# Mutating a nanobody against a bacterial HEPN domain

The surface this nanobody covers is mostly helical, with a short loop along one edge. It belongs to a bacterial HEPN domain-containing protein, and it combines a hydrophobic patch, two neighboring histidines and several charged side chains.

Target sequence: MANKQNAIEWLKKGYHDLSSARLLYAADHYTDTIANDLQQAIEKILKSFLAYENREIKRTHNLIEIYELVTSHIQIEEHHVRILAIATAYHAKDRYPGPVDLPPKEQVKEVLDFGEALFSKVCGILDVDEKEII

Starting nanobody: QVQLQESGGGLVQAGGSLRLSCAASGTSISNDEMGWYRQAPGKQREWVAGITTGGSTSYADFVKGRFTISRDNAKNTVFLQMNSLKPEDTAVYYCNRSDYFTSEAEEPWGKGTQVTVSS

Predicted complex (target, then binder):
């Protein structure tokens, strides 16, 4: 049973994180903060497929795991799937200070572009007008 | 309907360089993911490089570090800078709109531009 409205709620929240990452990137902000927003955005955008199907939405932050659950909706070439692995590592599970280097700005830009393309693609697949979310 | 015109090919010695252009007309390509593809005689067409609307680039392994894709949205044009050319790069080169996630190109294809690299 399709639930387009349930999917829209997840896409809205994903868009908020994506828009935050876009603004912070344009402002040359700290890349660990941008990276966290990108992981959150991609997670919510992918979970919108589970919401659309009225399926249990797992609490995982592993973007590859989520993607594997939704491959019936969207196909991503293997060399682009590596971006999901990169973004999975962006999750801020370790909020305490540590010796972790900030993600390179070029890598964060690549993930941002991926997230932008993903949002538009998912809206198209689910027949959601992007203007209604923004 | 977008019309794509490839140019800039030619004959070059191994180690040389060429710059290919893909000029679009009829509509803007600034909001499209774009790709370069090539087809050698008797082989299937293969993806070479891609560029997102945001400017992020990706490349097939066989061009690693030798080719650079870029875009100039004001000129409605995509480019492929080809350095350190090898005889194996001899092919007809095509540009097209591409699916970012699958690298699949749209139909139809243009005429392409011939690149010939001599030993």
């Amino acid at each position: 049973m399709a639930n387009k409205q349930n999917a829209i709620e997840w896409l809205k929240k994903g868009y908020h994180d994506l828009s935050s990452a876009r603004l912070l990137y344009a402002a040359d902000h700290y890349t660990d903060t941008i990276a966290n927003d990108l992981q959150q955005a991609i997670e919510k955008i992918l979970k919108s497929f589970l919401a659309y199907e009225n399926r249990e939405i797992k609490r995982t932050h592993n973007l590859i795991e989520i993607y594997e659950l939704v491959t019936s909706h969207i196909q991503i070439e293997e060399h682009h799937v590596r971006i999901l692995a990169i973004a999975t590592a962006y999750h801020a599970k370790d909020r305490y200070p540590g010796p972790v280097d900030l993600p390179p700005k070029e890598q964060v830009k690549e993930v941002l572009d991926f997230g932008e393309a993903l949002f538009s693609k998912v809206c198209g697949i689910l027949d959601v007008d992007e203007k209604e979310i923004i | 309907q977008v019309q794509l015109q490839e140019s800039g090919g030619g004959l070059v010695q191994a180690g040389g360089s060429l710059r290919l252009s893909c000029a679009a007309s009829g509509t803007s390509i600034s909001n499209d993911e774009m790709g370069w593809y090539r087809q050698a005689p008797g082989k299937q067409r293969e993806w070479v490089a891609g560029i997102t609307t945001g400017g992020s680039t990706s490349y097939a392994d066989f061009v690693k570090g030798r080719f650079t894709i870029s875009r100039d949205n004001a000129k409605n044009t995509v480019f492929l800078q080809m350095n350190s050319l090898k005889p194996e790069d001899t092919a007809v080169y095509y540009c097209n709109r591409s699916d970012y996630f699958t690298s699949e190109a749209e139909e139809p294809w243009g005429k392409g531009t011939q690149v010939t690299v001599s030993s």

All structures and binding outcomes here are computed, and none are measured. Residues are numbered sequentially along each chain, not by an antibody scheme.

At the start, the binder's CDR3 loop lays Tyr100 and Phe101 against the hydrophobic patch, CDR2 hydrogen-bonds to the target's Lys109 and Asp113, and framework residue Trp47 rests on the target's His79. Each design is made from the best one so far, the baseline, and compared with it.

## F101K + S103V

The binder's Phe101 sits against target Ile76, Phe114, Ala117, Leu118 and Lys121, while Ser103 grazes target Glu77 and His79. How is predicted binding affected by F101K + S103V?

Very negatively. No reliable binding position emerges, and the baseline stands. A charged lysine in a hydrophobic patch is a likely cause, though the two mutations aren't tested separately.

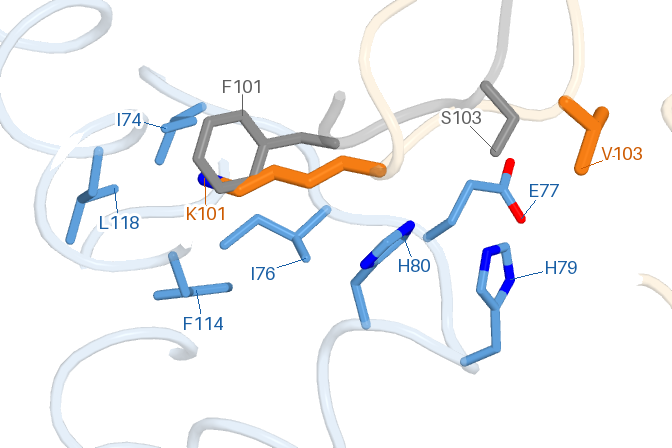
F101K + S103V laid onto the baseline pose near target Ile76, His79 and Phe114, with old side chains gray, new ones orange and target residues blue. The close-ups each come from a single predicted structure, whose polar contacts are dashed; the description keeps to bonds found in a majority of the models.

## Y100L

The binder's Tyr100 lies against target His80, Phe114 and Ala117, and its backbone hydrogen-bonds to His80. Is the binder with Y100L predicted to be weaker or stronger?

Much weaker, with no dependable placement on the target, so tyrosine stays. Leucine is hydrophobic too, which suggests that this spot needs the size or flat face of an aromatic ring.

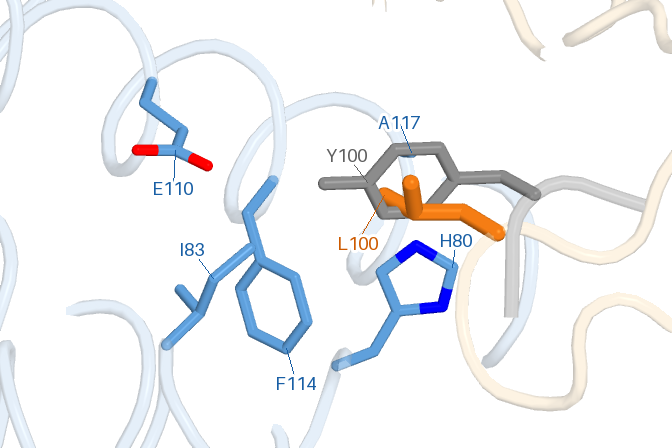
Y100L beside target His80, Ile83, Phe114 and Ala117.

## G55K

Gly55 in CDR2 only brushes the target's Asp113. Does binding rise after G55K?

Yes, it is predicted to rise, and Lys55 joins the baseline. The lysine finds no lasting partner, so its contacts don't explain the gain. A positive charge may simply suit the neighborhood of the target's acidic Glu110 and Asp113.

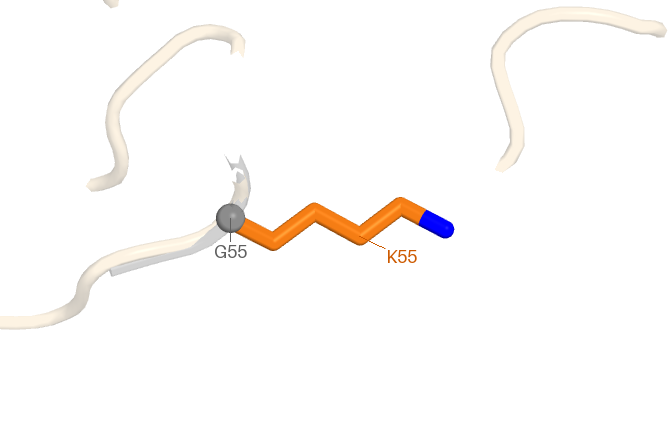
G55K with the old binder laid onto the new pose, and no target residue close enough to draw.

## E33D + T52I + Y100G

In the new baseline, CDR1's Glu33 forms a salt bridge with target Lys121, CDR2's Thr52 grazes target Ala117, and Tyr100 meets target His80 and Ala117. What does E33D + T52I + Y100G do to binding?

Predicted binding becomes far weaker, the complex loses any clear arrangement, and the mutations are dropped. Removing the ring at position 100 could be enough, given Y100L, but the shorter acid and the isoleucine may contribute.

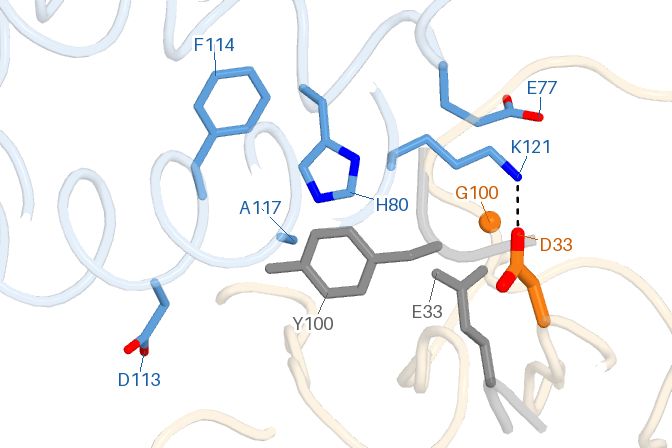
Y100G and E33D with target His80, Phe114, Ala117 and Lys121.

## M34R + S98D

Neither Met34 in CDR1 nor Ser98 in CDR3 is in regular contact with the target. Would you keep M34R + S98D or drop it?

Keep it: predicted binding improves, making this the baseline. Asp98 hydrogen-bonds to target His79 and His80, natural partners for a carboxylate, while Arg34 has no consistent contact.

The binder also shifts. Its Thr52 and Ser56 gain hydrogen bonds to target Asp113, and the Tyr100 backbone pairs with that of target Glu77. Ser56 releases the Asp113 backbone, and salt bridges from binder Glu33 and Lys64 to target Lys121 and Glu110 disappear. Asp98 offers a plausible explanation, but the credit belongs to the pair.

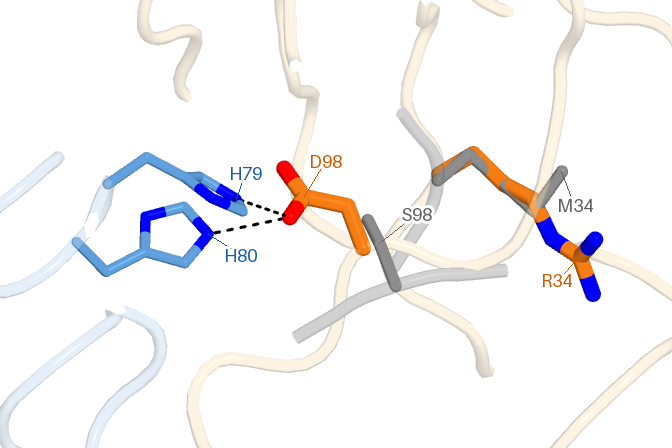
S98D and M34R with target His79 and His80, the old binder laid onto the new pose.

## S56R + S58N + D98F

In CDR2, Ser56 hydrogen-bonds to target Asp113 and leans on Lys109 and Glu110, while Ser58 skims target His80, Arg82 and Glu110. The binder's Asp98 holds both histidines. Does S56R + S58N + D98F strengthen the binder's hold?

No, predicted binding gets much weaker, with no trustworthy fit, and the baseline is unchanged. Phenylalanine cannot make aspartate's hydrogen bonds, and arginine may be too bulky at position 56.

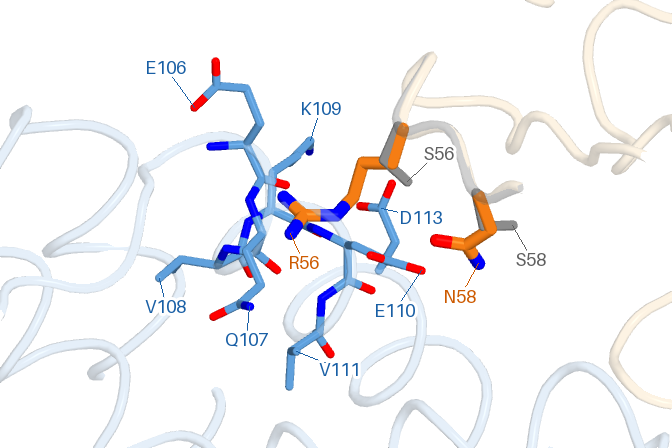
S56R and S58N laid onto the baseline pose near target Lys109, Glu110 and Asp113.

## E33R + T52Q + Y100W

The binder's Glu33 now lacks a regular partner, Thr52 hydrogen-bonds to target Asp113, and Tyr100 nestles among target His80, Ile83, Asp113, Phe114 and Ala117. How does E33R + T52Q + Y100W affect predicted binding?

Positively, and all three mutations enter the baseline. Trp100 keeps tyrosine's partners, Gln52 rests against Asp113 without the hydrogen bond, and Arg33 lightly touches target His80 and Glu110. Elsewhere, the binder's Trp47 reaches His80, Ser58 hydrogen-bonds to Glu110, and Thr102 bonds to the backbone of target Gln75.

The larger ring may fill the patch better, and arginine may suit the acidic surroundings, but neither effect is isolated.

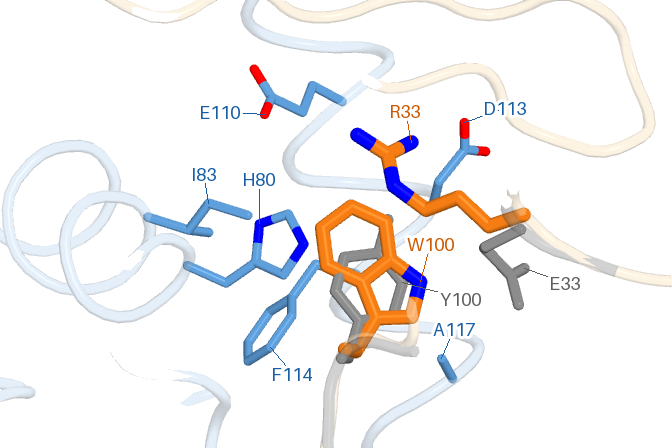
Y100W and E33R with target His80, Ile83, Glu110 and Phe114.

## Y59H + D98S + D99P

CDR2's Tyr59 grazes target Arg82. In CDR3, Asp98 bonds to the two histidines and Asp99 brushes target Glu77 and His80. Does Y59H + D98S + D99P make a weaker or a stronger binder?

A weaker one, by prediction, so it is set aside. His59 loses touch with the target, Ser98 only skims the histidines, and Pro99 keeps its predecessor's light contacts. Binder Thr102 also loses a hydrogen bond to target Gln75. New bonds from binder Arg33 and Ser103 to target His80 and Lys121 apparently fail to compensate.

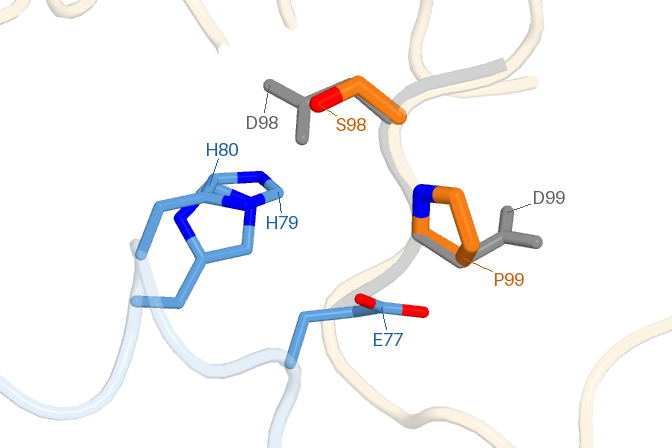
D98S and D99P beside target Glu77, His79 and His80.

## F101L

The binder's Phe101 is now surrounded by target Ile74, Ile76, Phe114, Ala117, Leu118 and Lys121. Does binding rise with F101L?

No, predicted binding falls sharply and the binder's position becomes uncertain, so phenylalanine stays. Leucine preserves the hydrophobic character but probably cannot span this pocket as the ring does.

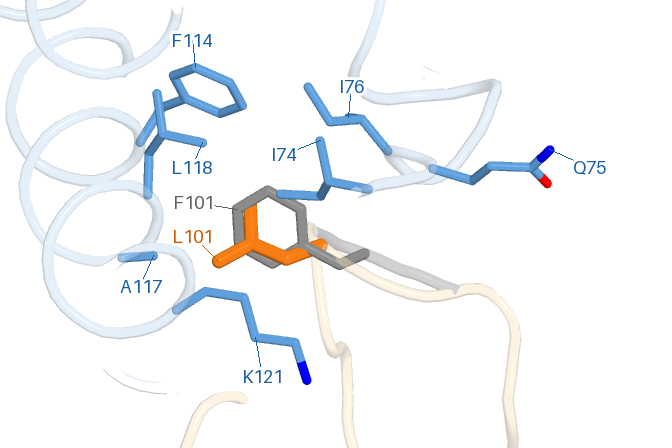
F101L among target Ile74, Ile76, Phe114 and Leu118.

## T53I + E106D

Thr53 in CDR2 and Glu106 in CDR3 have no persistent target contacts. What consequence does T53I + E106D have for binding?

It is predicted to become much weaker, and the baseline holds. Neither new residue engages the target, and the binder's Ser58 stops pressing against target Glu110. That small change doesn't explain so large a loss.

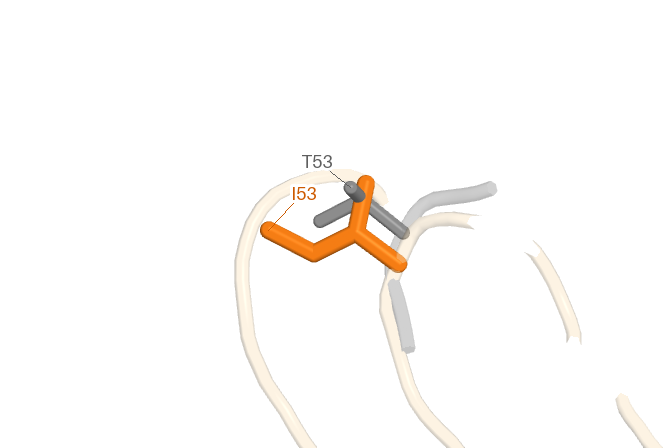
T53I, with no target residue near enough to draw.

## S56F + D98Y + T102K

The binder's Ser56 bonds to target Asp113, and Asp98 to the histidines. CDR3's Thr102 lies along target Gln75 and Glu77, holding the Gln75 backbone through both its own backbone and its hydroxyl. Would you keep S56F + D98Y + T102K or drop it?

Drop it: predicted binding suffers badly. Phe56 still touches Asp113, Tyr98 meets target His80, and Lys102 keeps the backbone pairing. However, the side-chain hydrogen bonds at all three positions vanish, as does the one from binder Ser58 to target Glu110. Mere contact seems a poor substitute for them.

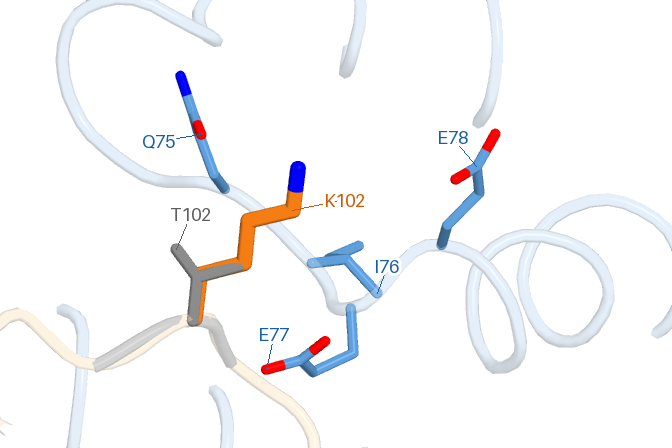
T102K alongside target Gln75, Ile76 and Glu77.

## D98W + T102P

In the baseline, Asp98 hydrogen-bonds to target His79 and His80, and Thr102 to the target's Gln75 backbone. Does D98W + T102P tighten the binder's grip?

No, modelled binding gets far weaker, and the design is discarded. Trp98 covers both histidines but bonds only to His80. Pro102 stays against the target loop, lacking the backbone NH and hydroxyl that threonine offers for hydrogen bonding.

Binder Gln52 and Asp99 gain interactions, while Trp47, Ser56 and Ser58 lose some, including Ser56's bond to target Asp113. The missing hydrogen bonds probably outweigh the gains.

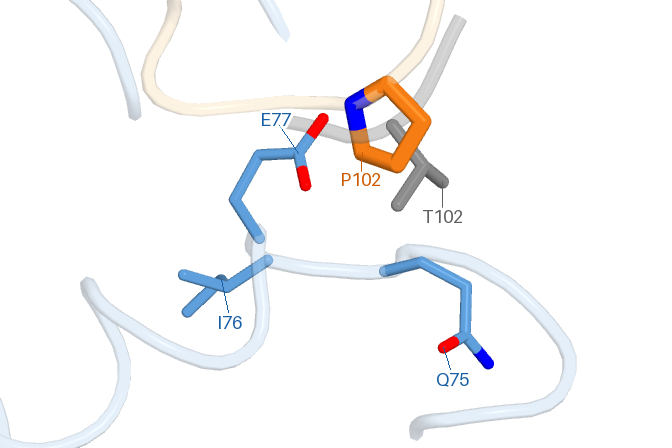
T102P alongside target Gln75, Ile76 and Glu77.

## Y59G + D98Y

The binder's Tyr59 has only glancing contact with target Arg82, whereas Asp98 bonds directly to the histidine pair. How is predicted binding affected by Y59G + D98Y?

Very negatively, leaving no convincing complex, so the baseline remains. Tyrosine may be a poor stand-in for the compact carboxylate, and glycine could loosen the strand leading out of CDR2.

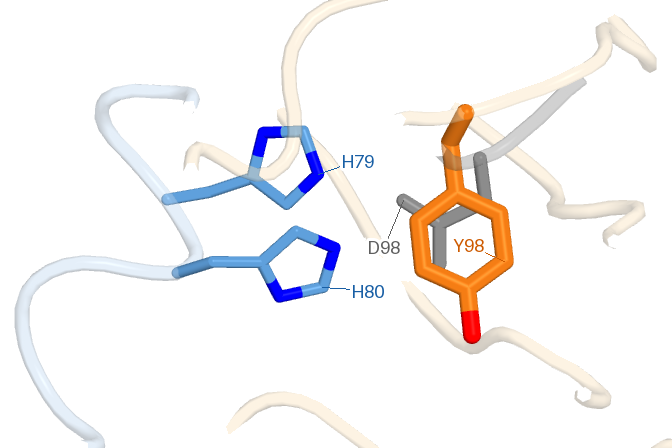
D98Y laid onto the baseline pose beside target His79 and His80.

## Q52R + D98H + F101E

The binder's Gln52 rests on target Asp113, Asp98 engages the histidines, and Phe101 fills the hydrophobic pocket. Is binding weaker or stronger with Q52R + D98H + F101E?

Far weaker in the prediction, with no settled binding position, and nothing is carried forward. Burying glutamate among nonpolar residues is probably costly, although the other mutations may hurt too.

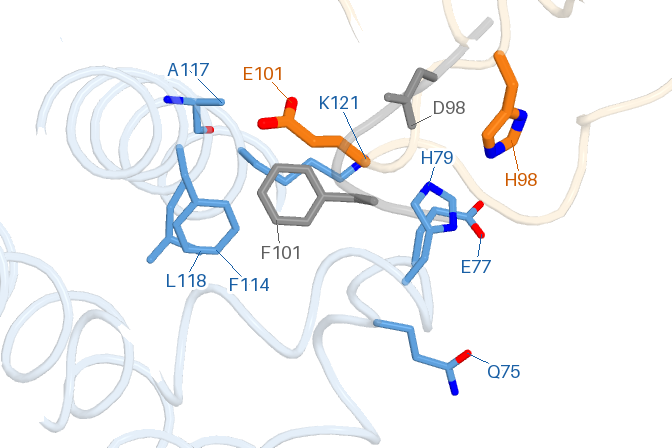
F101E and D98H laid onto the baseline pose near target His79, Phe114, Leu118 and Lys121.

## S58K + D98S + W100I

The binder's Ser58 hydrogen-bonds to target Glu110 and Asp98 to the histidines, while Trp100 spreads across target His80, Ile83, Asp113, Phe114 and Ala117. Does binding rise after S58K + D98S + W100I?

No, it is predicted to fall steeply. The binder cannot be placed reliably, and the baseline stands. Isoleucine at position 100 may fall short as leucine does, with the changes to two hydrogen-bonding residues possibly adding to the cost.

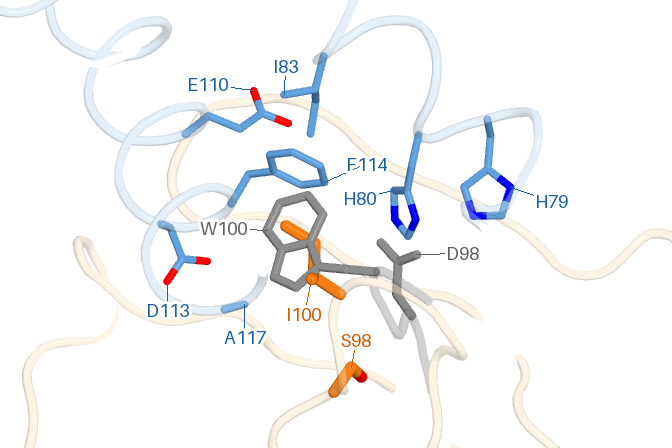
W100I and D98S with target His79, His80, Ile83 and Phe114.

## S56Y + S58Y + F101D

The binder's Ser56 and Ser58 bond to target Asp113 and Glu110 respectively, and Phe101 occupies its pocket. What does S56Y + S58Y + F101D mean for binding?

Computed binding becomes much weaker, with no well-defined complex, so these mutations are left behind. Aspartate puts a charge where the ring sat, and the tyrosines may crowd a face that serines fit closely.

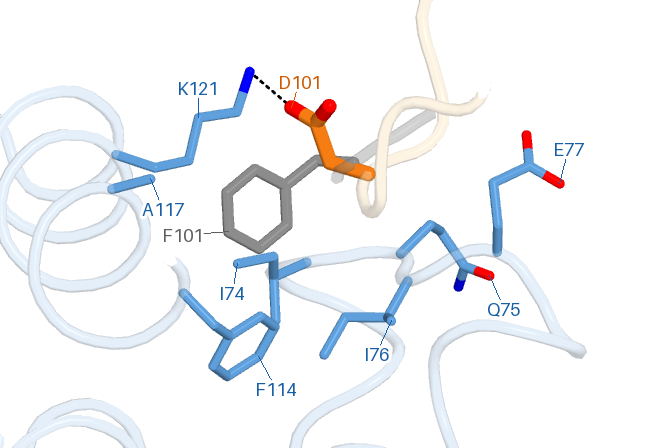
F101D among target Ile74, Ile76, Phe114 and Lys121.

## Y59Q + W100V + F101Y

The binder's Tyr59 skims target Arg82, while Trp100 and Phe101 share the patch around target Phe114 and Ala117. Is Y59Q + W100V + F101Y one to keep or to drop?

Drop it: predicted binding suffers greatly, and no credible fit emerges. Valine's small size at position 100 is a likely factor. The hydroxyl of Tyr101 may also suit the pocket poorly, but this design cannot show that separately.

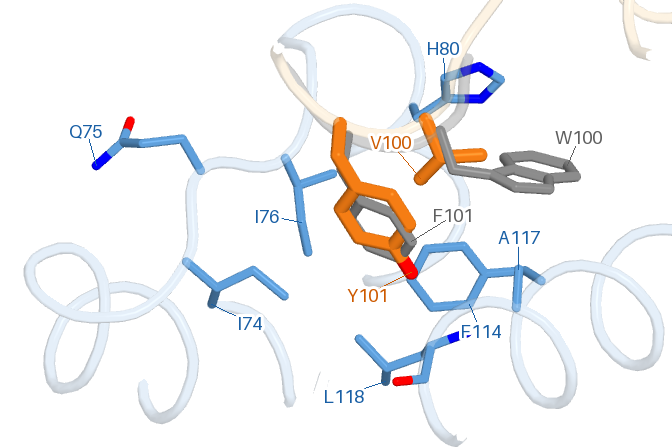
F101Y and W100V with target Ile76, His80, Phe114 and Leu118.

## What this target wants from a binder

The best design carries E33R + M34R + T52Q + G55K + S98D + Y100W. It is predicted to bind far better than the starting nanobody, and its interface is modelled with confidence.

Final sequence: QVQLQESGGGLVQAGGSLRLSCAASGTSISNDRRGWYRQAPGKQREWVAGIQTGKSTSYADFVKGRFTISRDNAKNTVFLQMNSLKPEDTAVYYCNRDDWFTSEAEEPWGKGTQVTVSS

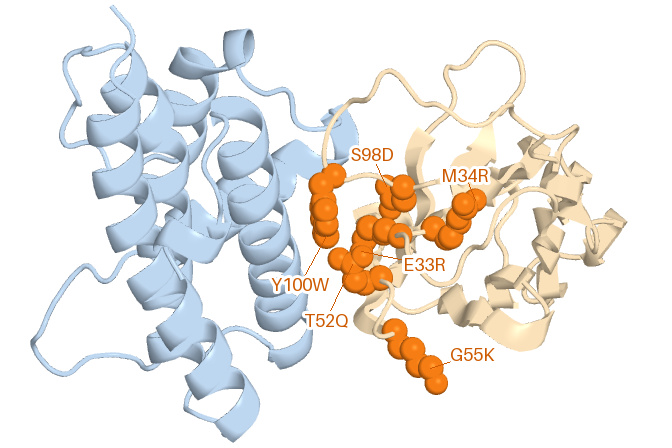
The whole final complex, with the target pale blue, the binder pale orange and the side chains that differ from the start as orange spheres.

Above all, the predictions favor two adjacent aromatic rings in CDR3: Trp100 against target His80, Ile83 and Phe114, and Phe101 in the pocket lined by target Ile74, Ile76, Phe114 and Leu118. Tyrosine also serves at position 100. Leucine alone at either position sharply lowers predicted binding, and every design with a charge at 101 fares badly too.

Around that core, they favor compact hydrogen-bonding side chains. The binder's Asp98 meets target His79 and His80, with framework Trp47 alongside. Its Ser56 and Ser58 meet target Asp113 and Glu110, and its Thr102 holds the target's Gln75 backbone. Binder Gln52 adds contact with Asp113, and lysine is preferred to glycine at position 55 despite having no fixed partner.

The predictions argue against bulky residues at positions 56, 58 and 98, and against lysine or proline at 102, though that evidence comes entirely from combined mutations. They also favor care away from the direct contacts, where T53I + E106D carries a large predicted cost.